# Redesigning a nanobody against a bacterial truncated hemoglobin

The target was a bacterial group 1 truncated hemoglobin.

Target sequence: MSKLFEKIGGRDAVNAAVDVFYNRVLADTRIKHFFEGIDMAAQRRKQIMFLTYAFGGPNTYDGKGMREAHEALVAQGLSDEHFDAVVENLGATLQELGVADELIQEAAAIAESTRLDVLLK

Starting nanobody, numbered sequentially along the chain: EVQLVESGGGLVQPGGSLRLSCAASGFTFSRYIMYWVRQAPGKGLEWVSEINLDPSYTKYPDSVKGRFTISRDNAKNTLYLQMNSLRPEDTAVYYCAKGLVYKPRDFDEYRGQGTLVTVSS

Computed backbone of the complex, before any changes:
């Protein structure tokens, strides 16, 4: 558990952020089709894991698993501009929740570190 | 306190080269996107270059692509702009600017005092 995770509000902050984040990405015409699906509970669990990692939480980063999970999306055209939009929505989510800008940048930098694995680069 | 100090400007003939530097302090340099922007006399700010937290990710507008190279030395907290094949229209005050991963091309928050580049016979 990191100081970022504690400062940002821990598990409660992840739970508050996941619904805001998911609603934002589903409203974002640049990326919403990568998040649409019939299994909403599974999609929500994936976003909880992503946000927990970005917030400096206790989960372990699995680069191989990250690459495997995104193969189909990359085949559908997931690219740098879509990744950029996701990070923008993460920032907007944390701003809406009143998180201090320095903490938002720390979380966004952690999310940014996953770019190569997410985009199979 | 965030500080950005540009240097390396001067008078150069068309076709010449200059290397600009930006010394950064007061923040964790390696965790921020960095920009070069410029302001020609009587004109607004023009984005000139961008470098990601990962220094291999760089972006340029068509007006300078192939002539300018942005780089960073995170160990020295220093940003660079190598400018080659300079043209009279490159004459401007050049600024470095601290960027946020989640706010693309938001230059208004912070930039340095600038360094003057004059390209003239």
């Amino acid at each position: 558990m990191s100081k970022l995770f504690e400062k940002i509000g821990g598990r409660d902050a992840v739970n508050a952020a996941v619904d805001v984040f998911y609603n934002r990405v589903l409203a974002d015409t640049r990326i919403k089709h990568f998040f649409e699906g019939i299994d909403m509970a599974a999609q929500r669990r994936k976003q909880i894991m992503f946000l927990t990692y970005a917030f400096g939480g206790p989960n372990t980063y699995d680069g191989k698993g990250m690459r495997e999970a995104h193969e189909a999306l990359v085949a559908q055209g997931l690219s740098d501009e879509h990744f950029d939009a996701v990070v923008e929505n993460l920032g907007a989510t944390l701003q809406e929740l009143g998180v201090a800008d320095e903490l938002i940048q720390e979380a966004a930098a952690i999310a940014e570190s996953t770019r190569l694995d997410v985009l199979l680069k | 306190e965030v500080q950005l100090v540009e240097s390396g400007g001067g008078l150069v003939q068309p076709g010449g080269s200059l290397r600009l530097s930006c010394a950064a302090s007061g923040f964790t340099f390696s965790r921020y996107i960095m920009y070069w922007v410029r302001q020609a006399p009587g004109k607004g700010l023009e984005w000139v270059s961008e470098i990601n937290l990962d220094p291999s990710y760089t972006k340029y507008p068509d007006s300078v692509k192939g002539r300018f190279t942005i780089s960073r030395d995170n160990a020295k907290n220093t940003l660079y702009l190598q400018m080659n094949s300079l043209r009279p229209e490159d004459t401007a005050v050049y600024y470095c600017a601290k960027g946020l991963v989640y706010k693309p091309r938001d230059f208004d928050e912070y930039r340095g005092q600038g360094t003057l580049v004059t390209v003239s016979s």

All structures and binding effects here were computed, and none was measured.

## CDR2 and CDR3 around target Asp84 and Glu112

The first step combined Tyr57Thr and Pro104Arg in the binder. Tyr57 had rested against target Arg115 and Leu116, and Pro104 against target Glu88. With both changes, the target was predicted to be held more tightly, and this became the parent sequence. Thr57 made no lasting contact, while Arg104 formed salt bridges with target Asp84 and Glu112, despite the nearby Arg115. Those bridges may explain the gain, though neither change was tried alone.

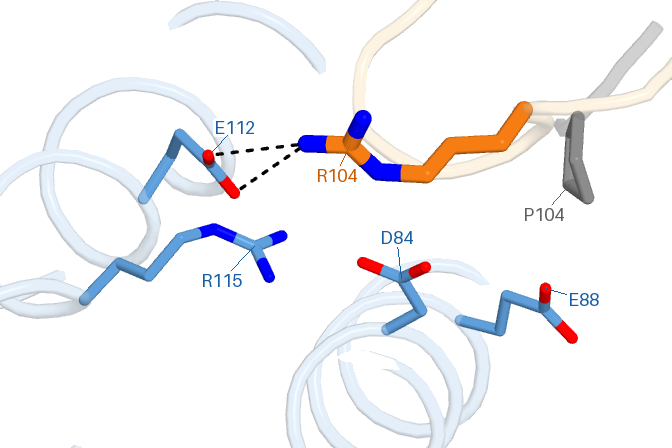
Pro104Arg, with the old side chain in gray, the new one in orange, and target Asp84, Glu88, Glu112 and Arg115 in blue. Here and below, any dashes link polar atoms that lie close in one sampled model; a bond that most other predictions lack is treated as absent in the text.

Next came Leu53Glu and Arg104His, replacing a leucine that touched target Ala109 and the newly bridging arginine. The computed verdict was greatly reduced binding. No reliable bound arrangement emerged, so contacts could not show whether the added acid or the lost arginine mattered more.

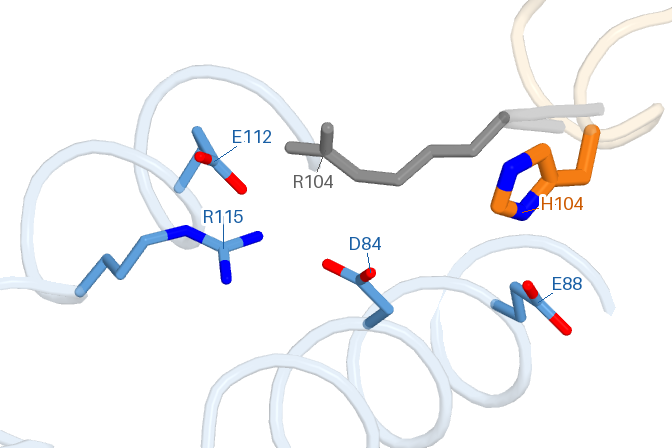
Arg104His laid onto the earlier pose, near target Asp84 and Glu112.

Asn52Asp was paired with Leu100Arg. Asn52 had hydrogen-bonded to target Glu112, and Leu100 had grazed target Gln105. In the model, this binder underperformed the parent sequence. Arg100 and Tyr102 gained polar contacts with target Asp101, but Asp52 put a negative charge beside Glu112, and binder Lys59 lost its salt bridge to target Asp84. Those costs probably outweighed the gains.

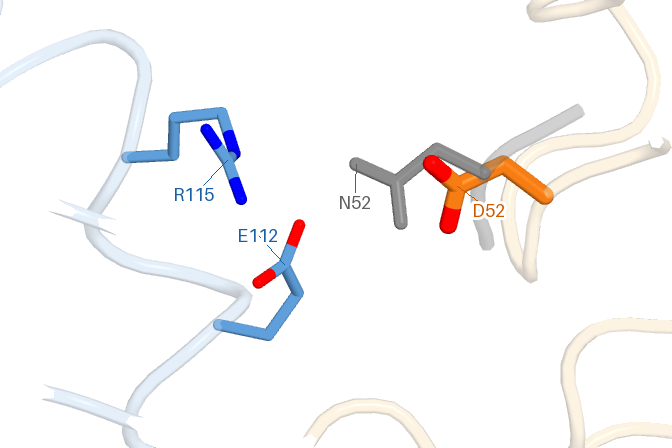
Asn52Asp beside target Glu112 and Arg115.

## CDR3 and CDR1 along the target's helices

Tyr102Asn replaced a ring that lay across target Val87, Gly91, Ile104, Gln105 and Ala108. The change badly hurt predicted binding, and the complex could not be modelled with confidence. A small polar amide presumably could not cover this largely nonpolar patch.

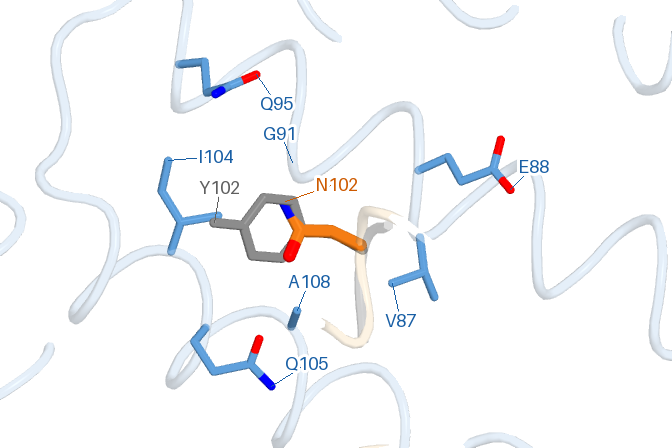
Tyr102Asn among target Val87, Gly91, Ile104 and Ala108.

Lys103Ser and Arg104Asn removed a lysine that brushed target Gln95 and the arginine bridging target Asp84 and Glu112. Relative to the parent sequence, the pair was predicted to strongly disfavor complex formation. The binder's placement became uncertain. Losing two positive charges against an acidic surface was a plausible cause, but their effects could not be separated.

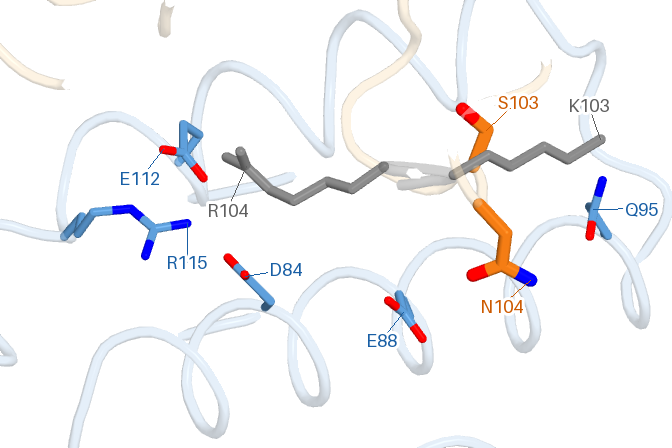
Arg104Asn and Lys103Ser laid onto the earlier pose, with target Asp84, Gln95 and Glu112.

Leu100Gln came with Val101Tyr. Leu100 had only skimmed target Gln105, whereas Val101 made a backbone hydrogen bond with it and nestled against target Ala108 and Glu112. With these changes, the target was expected to be held far more weakly. There was no trustworthy structure to inspect, though tyrosine may have been too bulky for the valine's space.

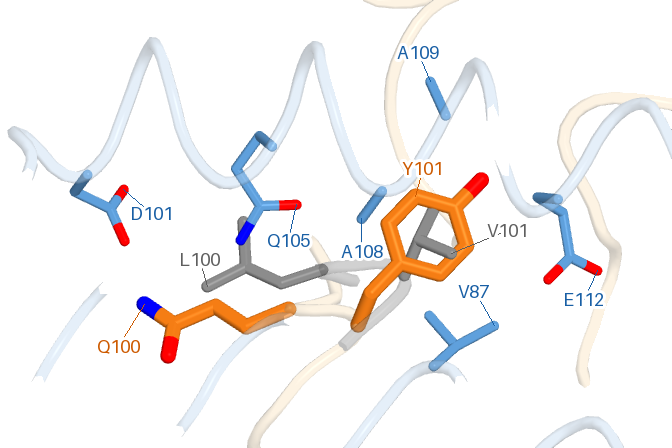
Val101Tyr and Leu100Gln near target Asp101, Gln105, Ala108 and Glu112.

Asn52Phe and Tyr102Trp replaced the hydrogen-bond partner of target Glu112 and the ring over target Gly91 and Ile104. The modelled verdict was essentially unchanged binding, so the parent sequence stayed. Phe52 leaned on target Glu112 and Arg115, Trp102 covered much of the tyrosine's patch, and binder Arg104 lost its bridge to Glu112. Another large aromatic seemed acceptable at position 102, although opposing effects could have cancelled.

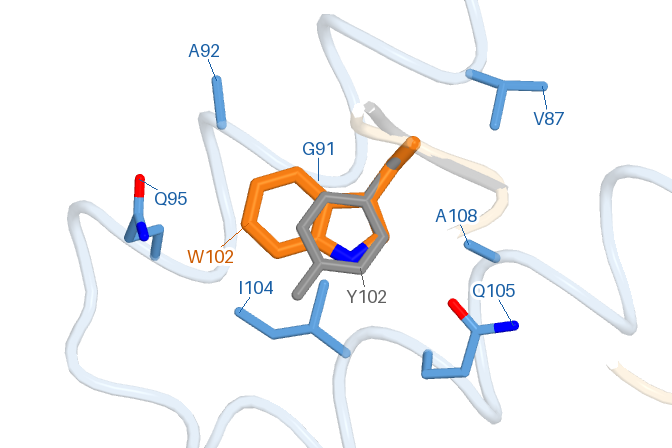
Tyr102Trp against target Val87, Gly91, Gln95, Ile104 and Ala108.

In CDR1, Arg31Asn altered a residue whose backbone hydrogen-bonded to target Gln105. This binder roughly matched the parent sequence in predicted binding and was not kept. Asn31 retained the bond, as one might expect for a main-chain contact.

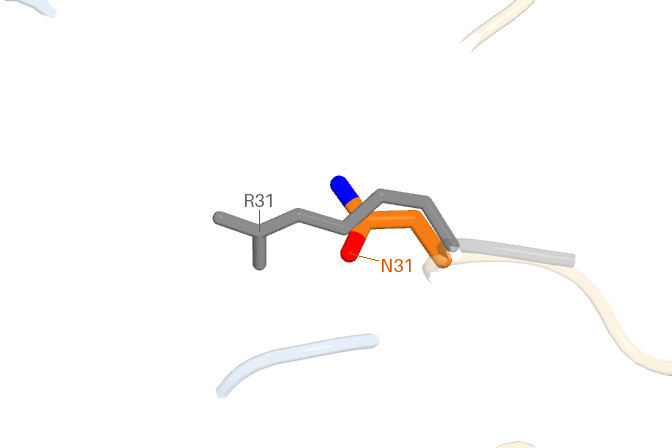
Arg31Asn, with no target residue near enough to be drawn.

Arg104His was then tried alone, again replacing the partner of target Asp84 and Glu112. It neither helped nor hurt computed binding appreciably, and arginine stayed. His104 touched and hydrogen-bonded to Asp84, apparently an adequate substitute for the salt bridges. That pointed to Leu53Glu as the likely problem in the earlier pair.

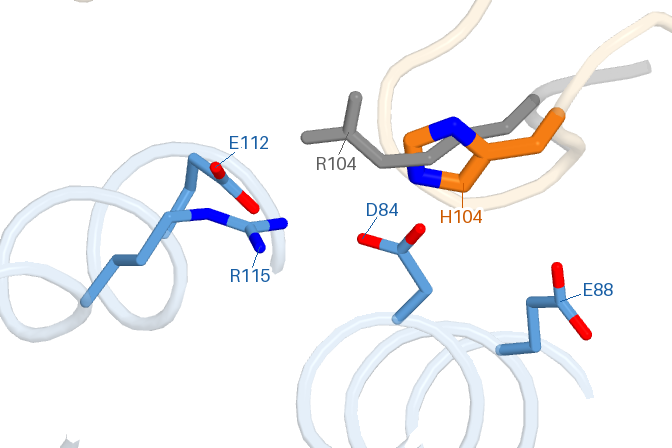
Arg104His near target Asp84, Glu88, Glu112 and Arg115.

Tyr102Leu put an aliphatic side chain where the ring had covered target Val87, Gly91 and Ile104. Compared with the parent sequence, it seemed in the model to disfavor complex formation severely, leaving no dependable pose. Taken with the asparagine and tryptophan results, this suggested that the patch needed a broad aromatic face, beyond hydrophobicity alone.

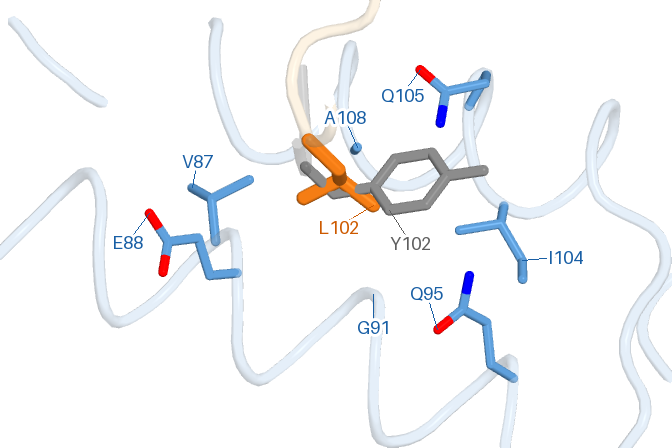
Tyr102Leu among target Val87, Gly91, Ile104 and Ala108.

Arg105Asn changed a binder residue with no persistent target contact. The target was predicted to be held about equally tightly, and the change was dropped. Asn105 did not engage the target either, which probably explained the indifference.

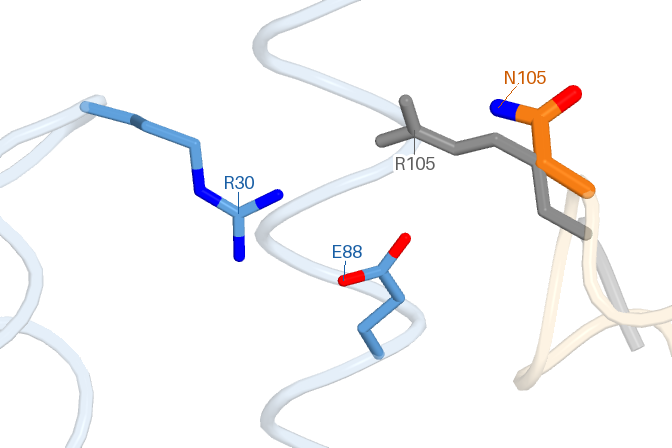
Arg105Asn with target Arg30 and Glu88.

## CDR2 and binder Val101

Asp54Arg and Thr57His came together. Asp54 had lightly touched target Leu116, while Thr57 had no regular partner. The predicted verdict was improved binding, and the pair entered the parent sequence. In a shifted pose, His57 lay against target Asp80 and Arg115 and hydrogen-bonded to Asp84, while Arg54 only grazed target Glu112 and Ser113. Binder Arg31 and Leu100 gained packing as Val101 and Tyr102 gave some up. Both the histidine's contacts and the charge reversal near an acidic surface could have contributed.

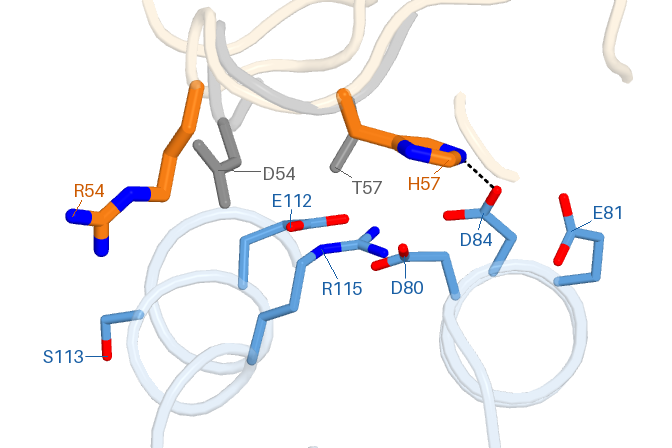
Thr57His and Asp54Arg, with the old binder laid onto the new pose, near target Asp80, Asp84, Glu112 and Arg115.

Val101Asn replaced a valine that now touched target Val87, Gln105 and Ala108. The resulting binder fell short of the parent sequence in predicted binding. Asn101 hydrogen-bonded to Gln105 and still met Ala108, but lost Val87. The pose also moved, and binder Arg31 let go of target Gln105 and Glu106. A compact nonpolar side chain seemed to seat the loops better.

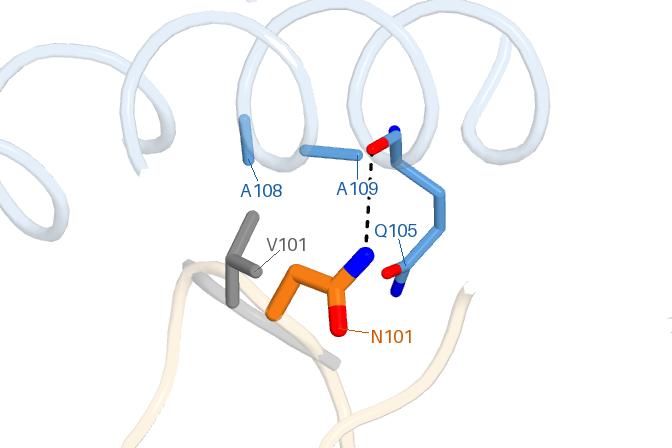
Val101Asn, with the old binder laid onto the new pose, beside target Gln105, Ala108 and Ala109.

Asn52Phe returned on its own, replacing the amide hydrogen-bonded to target Glu112. It helped computed binding and was carried forward. Phe52 settled against target Asp84, as did binder His57, while Arg104 left that residue. Binder Arg54 now lay along target Glu112 and Leu116. Closer packing across CDR2 was the likely benefit. The earlier neutral result had involved Tyr102Trp and different neighbors at positions 54 and 57, so context may have mattered.

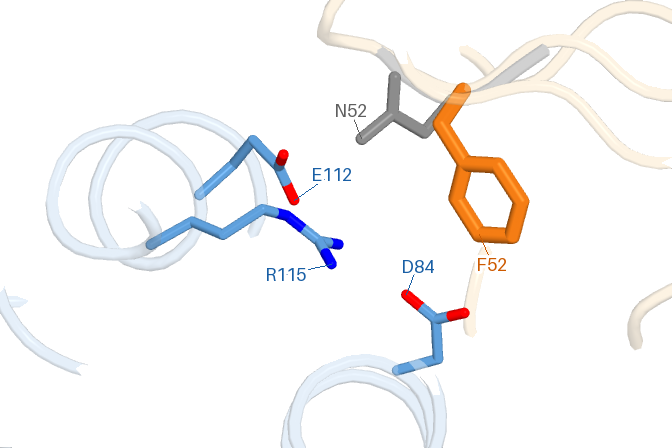
Asn52Phe near target Asp84, Glu112 and Arg115.

Arg54Asp restored the original acid where arginine now contacted target Glu112 and Leu116. Relative to the parent sequence, it was predicted to make complex formation much less favorable. Asp54 scarcely reached target Arg115 and Leu116, and binder Arg31 lost packing and a salt bridge to target Glu106. Arginine's length and charge probably both suited the area around Glu112.

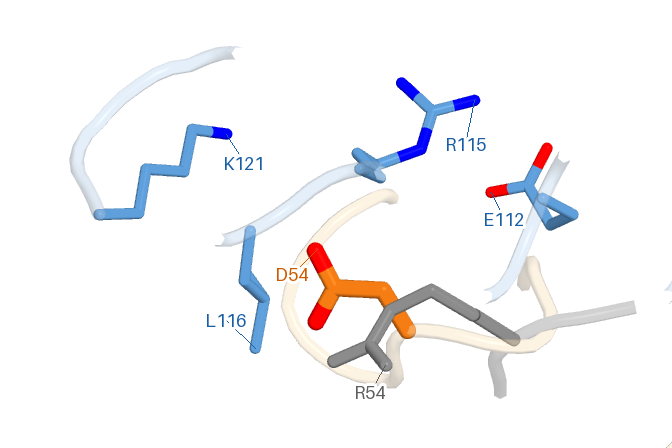
Arg54Asp with target Glu112, Arg115, Leu116 and Lys121.

## The loops around target Gln105, Glu88 and Ala109

Arg31Asn was combined with Arg104Tyr. By now Arg31 had a salt bridge to target Glu106, and Arg104 had one to target Glu88, close to the like charge of target Arg30. The target was expected to be held about as tightly as before, so both arginines stayed. Asn31 kept its backbone bond and packing with target Gln105, while Tyr104 just brushed Glu88. Neither bridge seemed essential, though relief from Arg30 may have offset a loss.

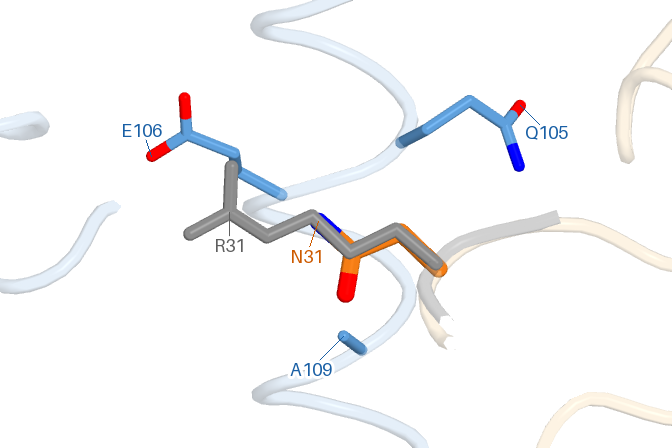
Arg31Asn beside target Gln105, Glu106 and Ala109.

Another step joined Arg31Gly with Tyr102Ile. Arg31 had engaged target Gln105 and Glu106, while Tyr102 covered target Gly91, Ala92, Gln95 and Ile104 and hydrogen-bonded to Asp101. The computed verdict was sharply reduced binding, without a credible bound structure. Losing the ring fitted the earlier results at position 102, but glycine could also have loosened CDR1.

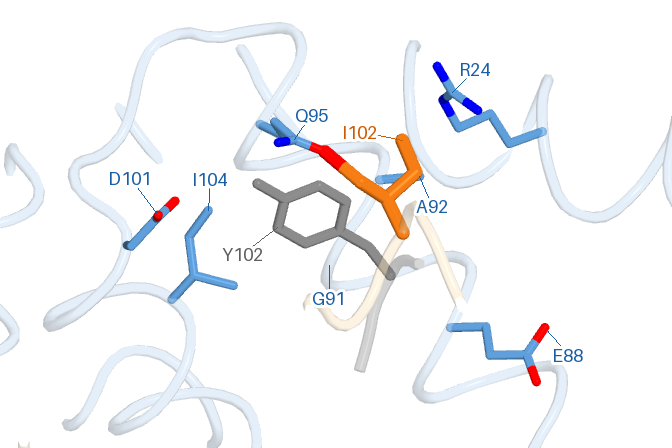
Tyr102Ile among target Gly91, Ala92, Gln95, Asp101 and Ile104.

Leu53Arg replaced a leucine tucked against target Ala108, Ala109 and Glu112. This binder was predicted to underperform the parent sequence by a wide margin and could not be placed reliably. The two alanines probably offered a poor home for a charge of either sign, consistent with the earlier variant containing Leu53Glu.

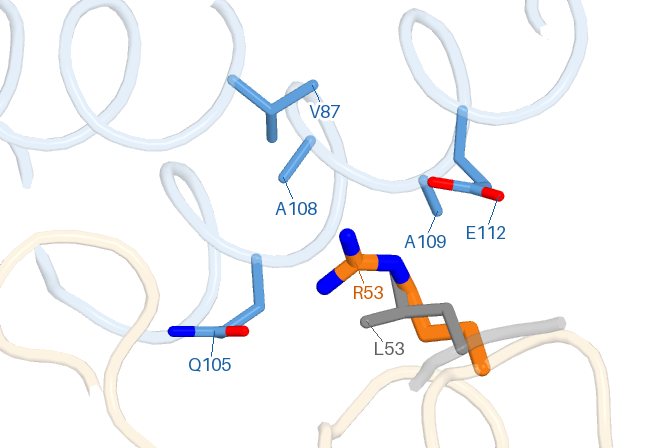
Leu53Arg near target Ala108, Ala109 and Glu112.

## What this target wants from a binder

The best design carried Asn52Phe, Asp54Arg, Tyr57His and Pro104Arg. It was predicted to bind far better than the starting nanobody, with a confidently modelled interface.

Final sequence: EVQLVESGGGLVQPGGSLRLSCAASGFTFSRYIMYWVRQAPGKGLEWVSEIFLRPSHTKYPDSVKGRFTISRDNAKNTLYLQMNSLRPEDTAVYYCAKGLVYKRRDFDEYRGQGTLVTVSS

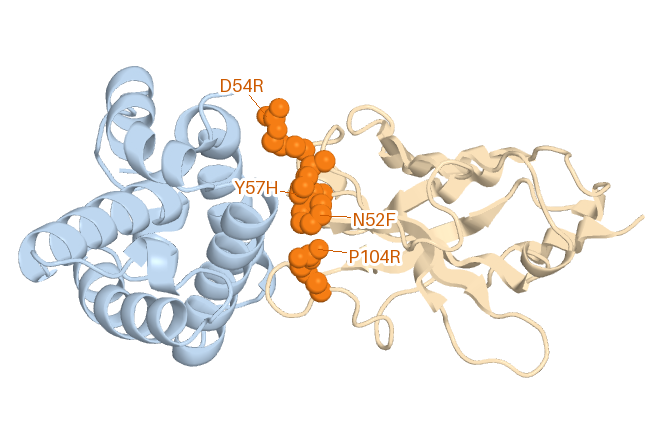
The final complex, with the target pale blue, the binder pale orange and side chains that differ from the start as orange spheres.

The predictions favored a well-fitted nonpolar core on the binder: a large aromatic at position 102 over target Gly91 and Ile104, a compact valine at 101 beside target Gln105 and Ala108, and leucine at 53 against target Ala109. Around it, they favored phenylalanine at 52 and histidine at 57 near target Asp84, although the histidine was never tested alone, and arginine at 54 along target Glu112 and Leu116. Binder positions 31, 104 and 105 were more forgiving, accepting asparagine at 31 and 105 and histidine or tyrosine at 104.

The predictions argued against a nonaromatic residue at 102, a polar or probably a bulky one at 101, any charge at 53, and acids at 54 or probably 52. Positive charge appeared useful where it faced the target's acids, provided it did not displace the nonpolar core.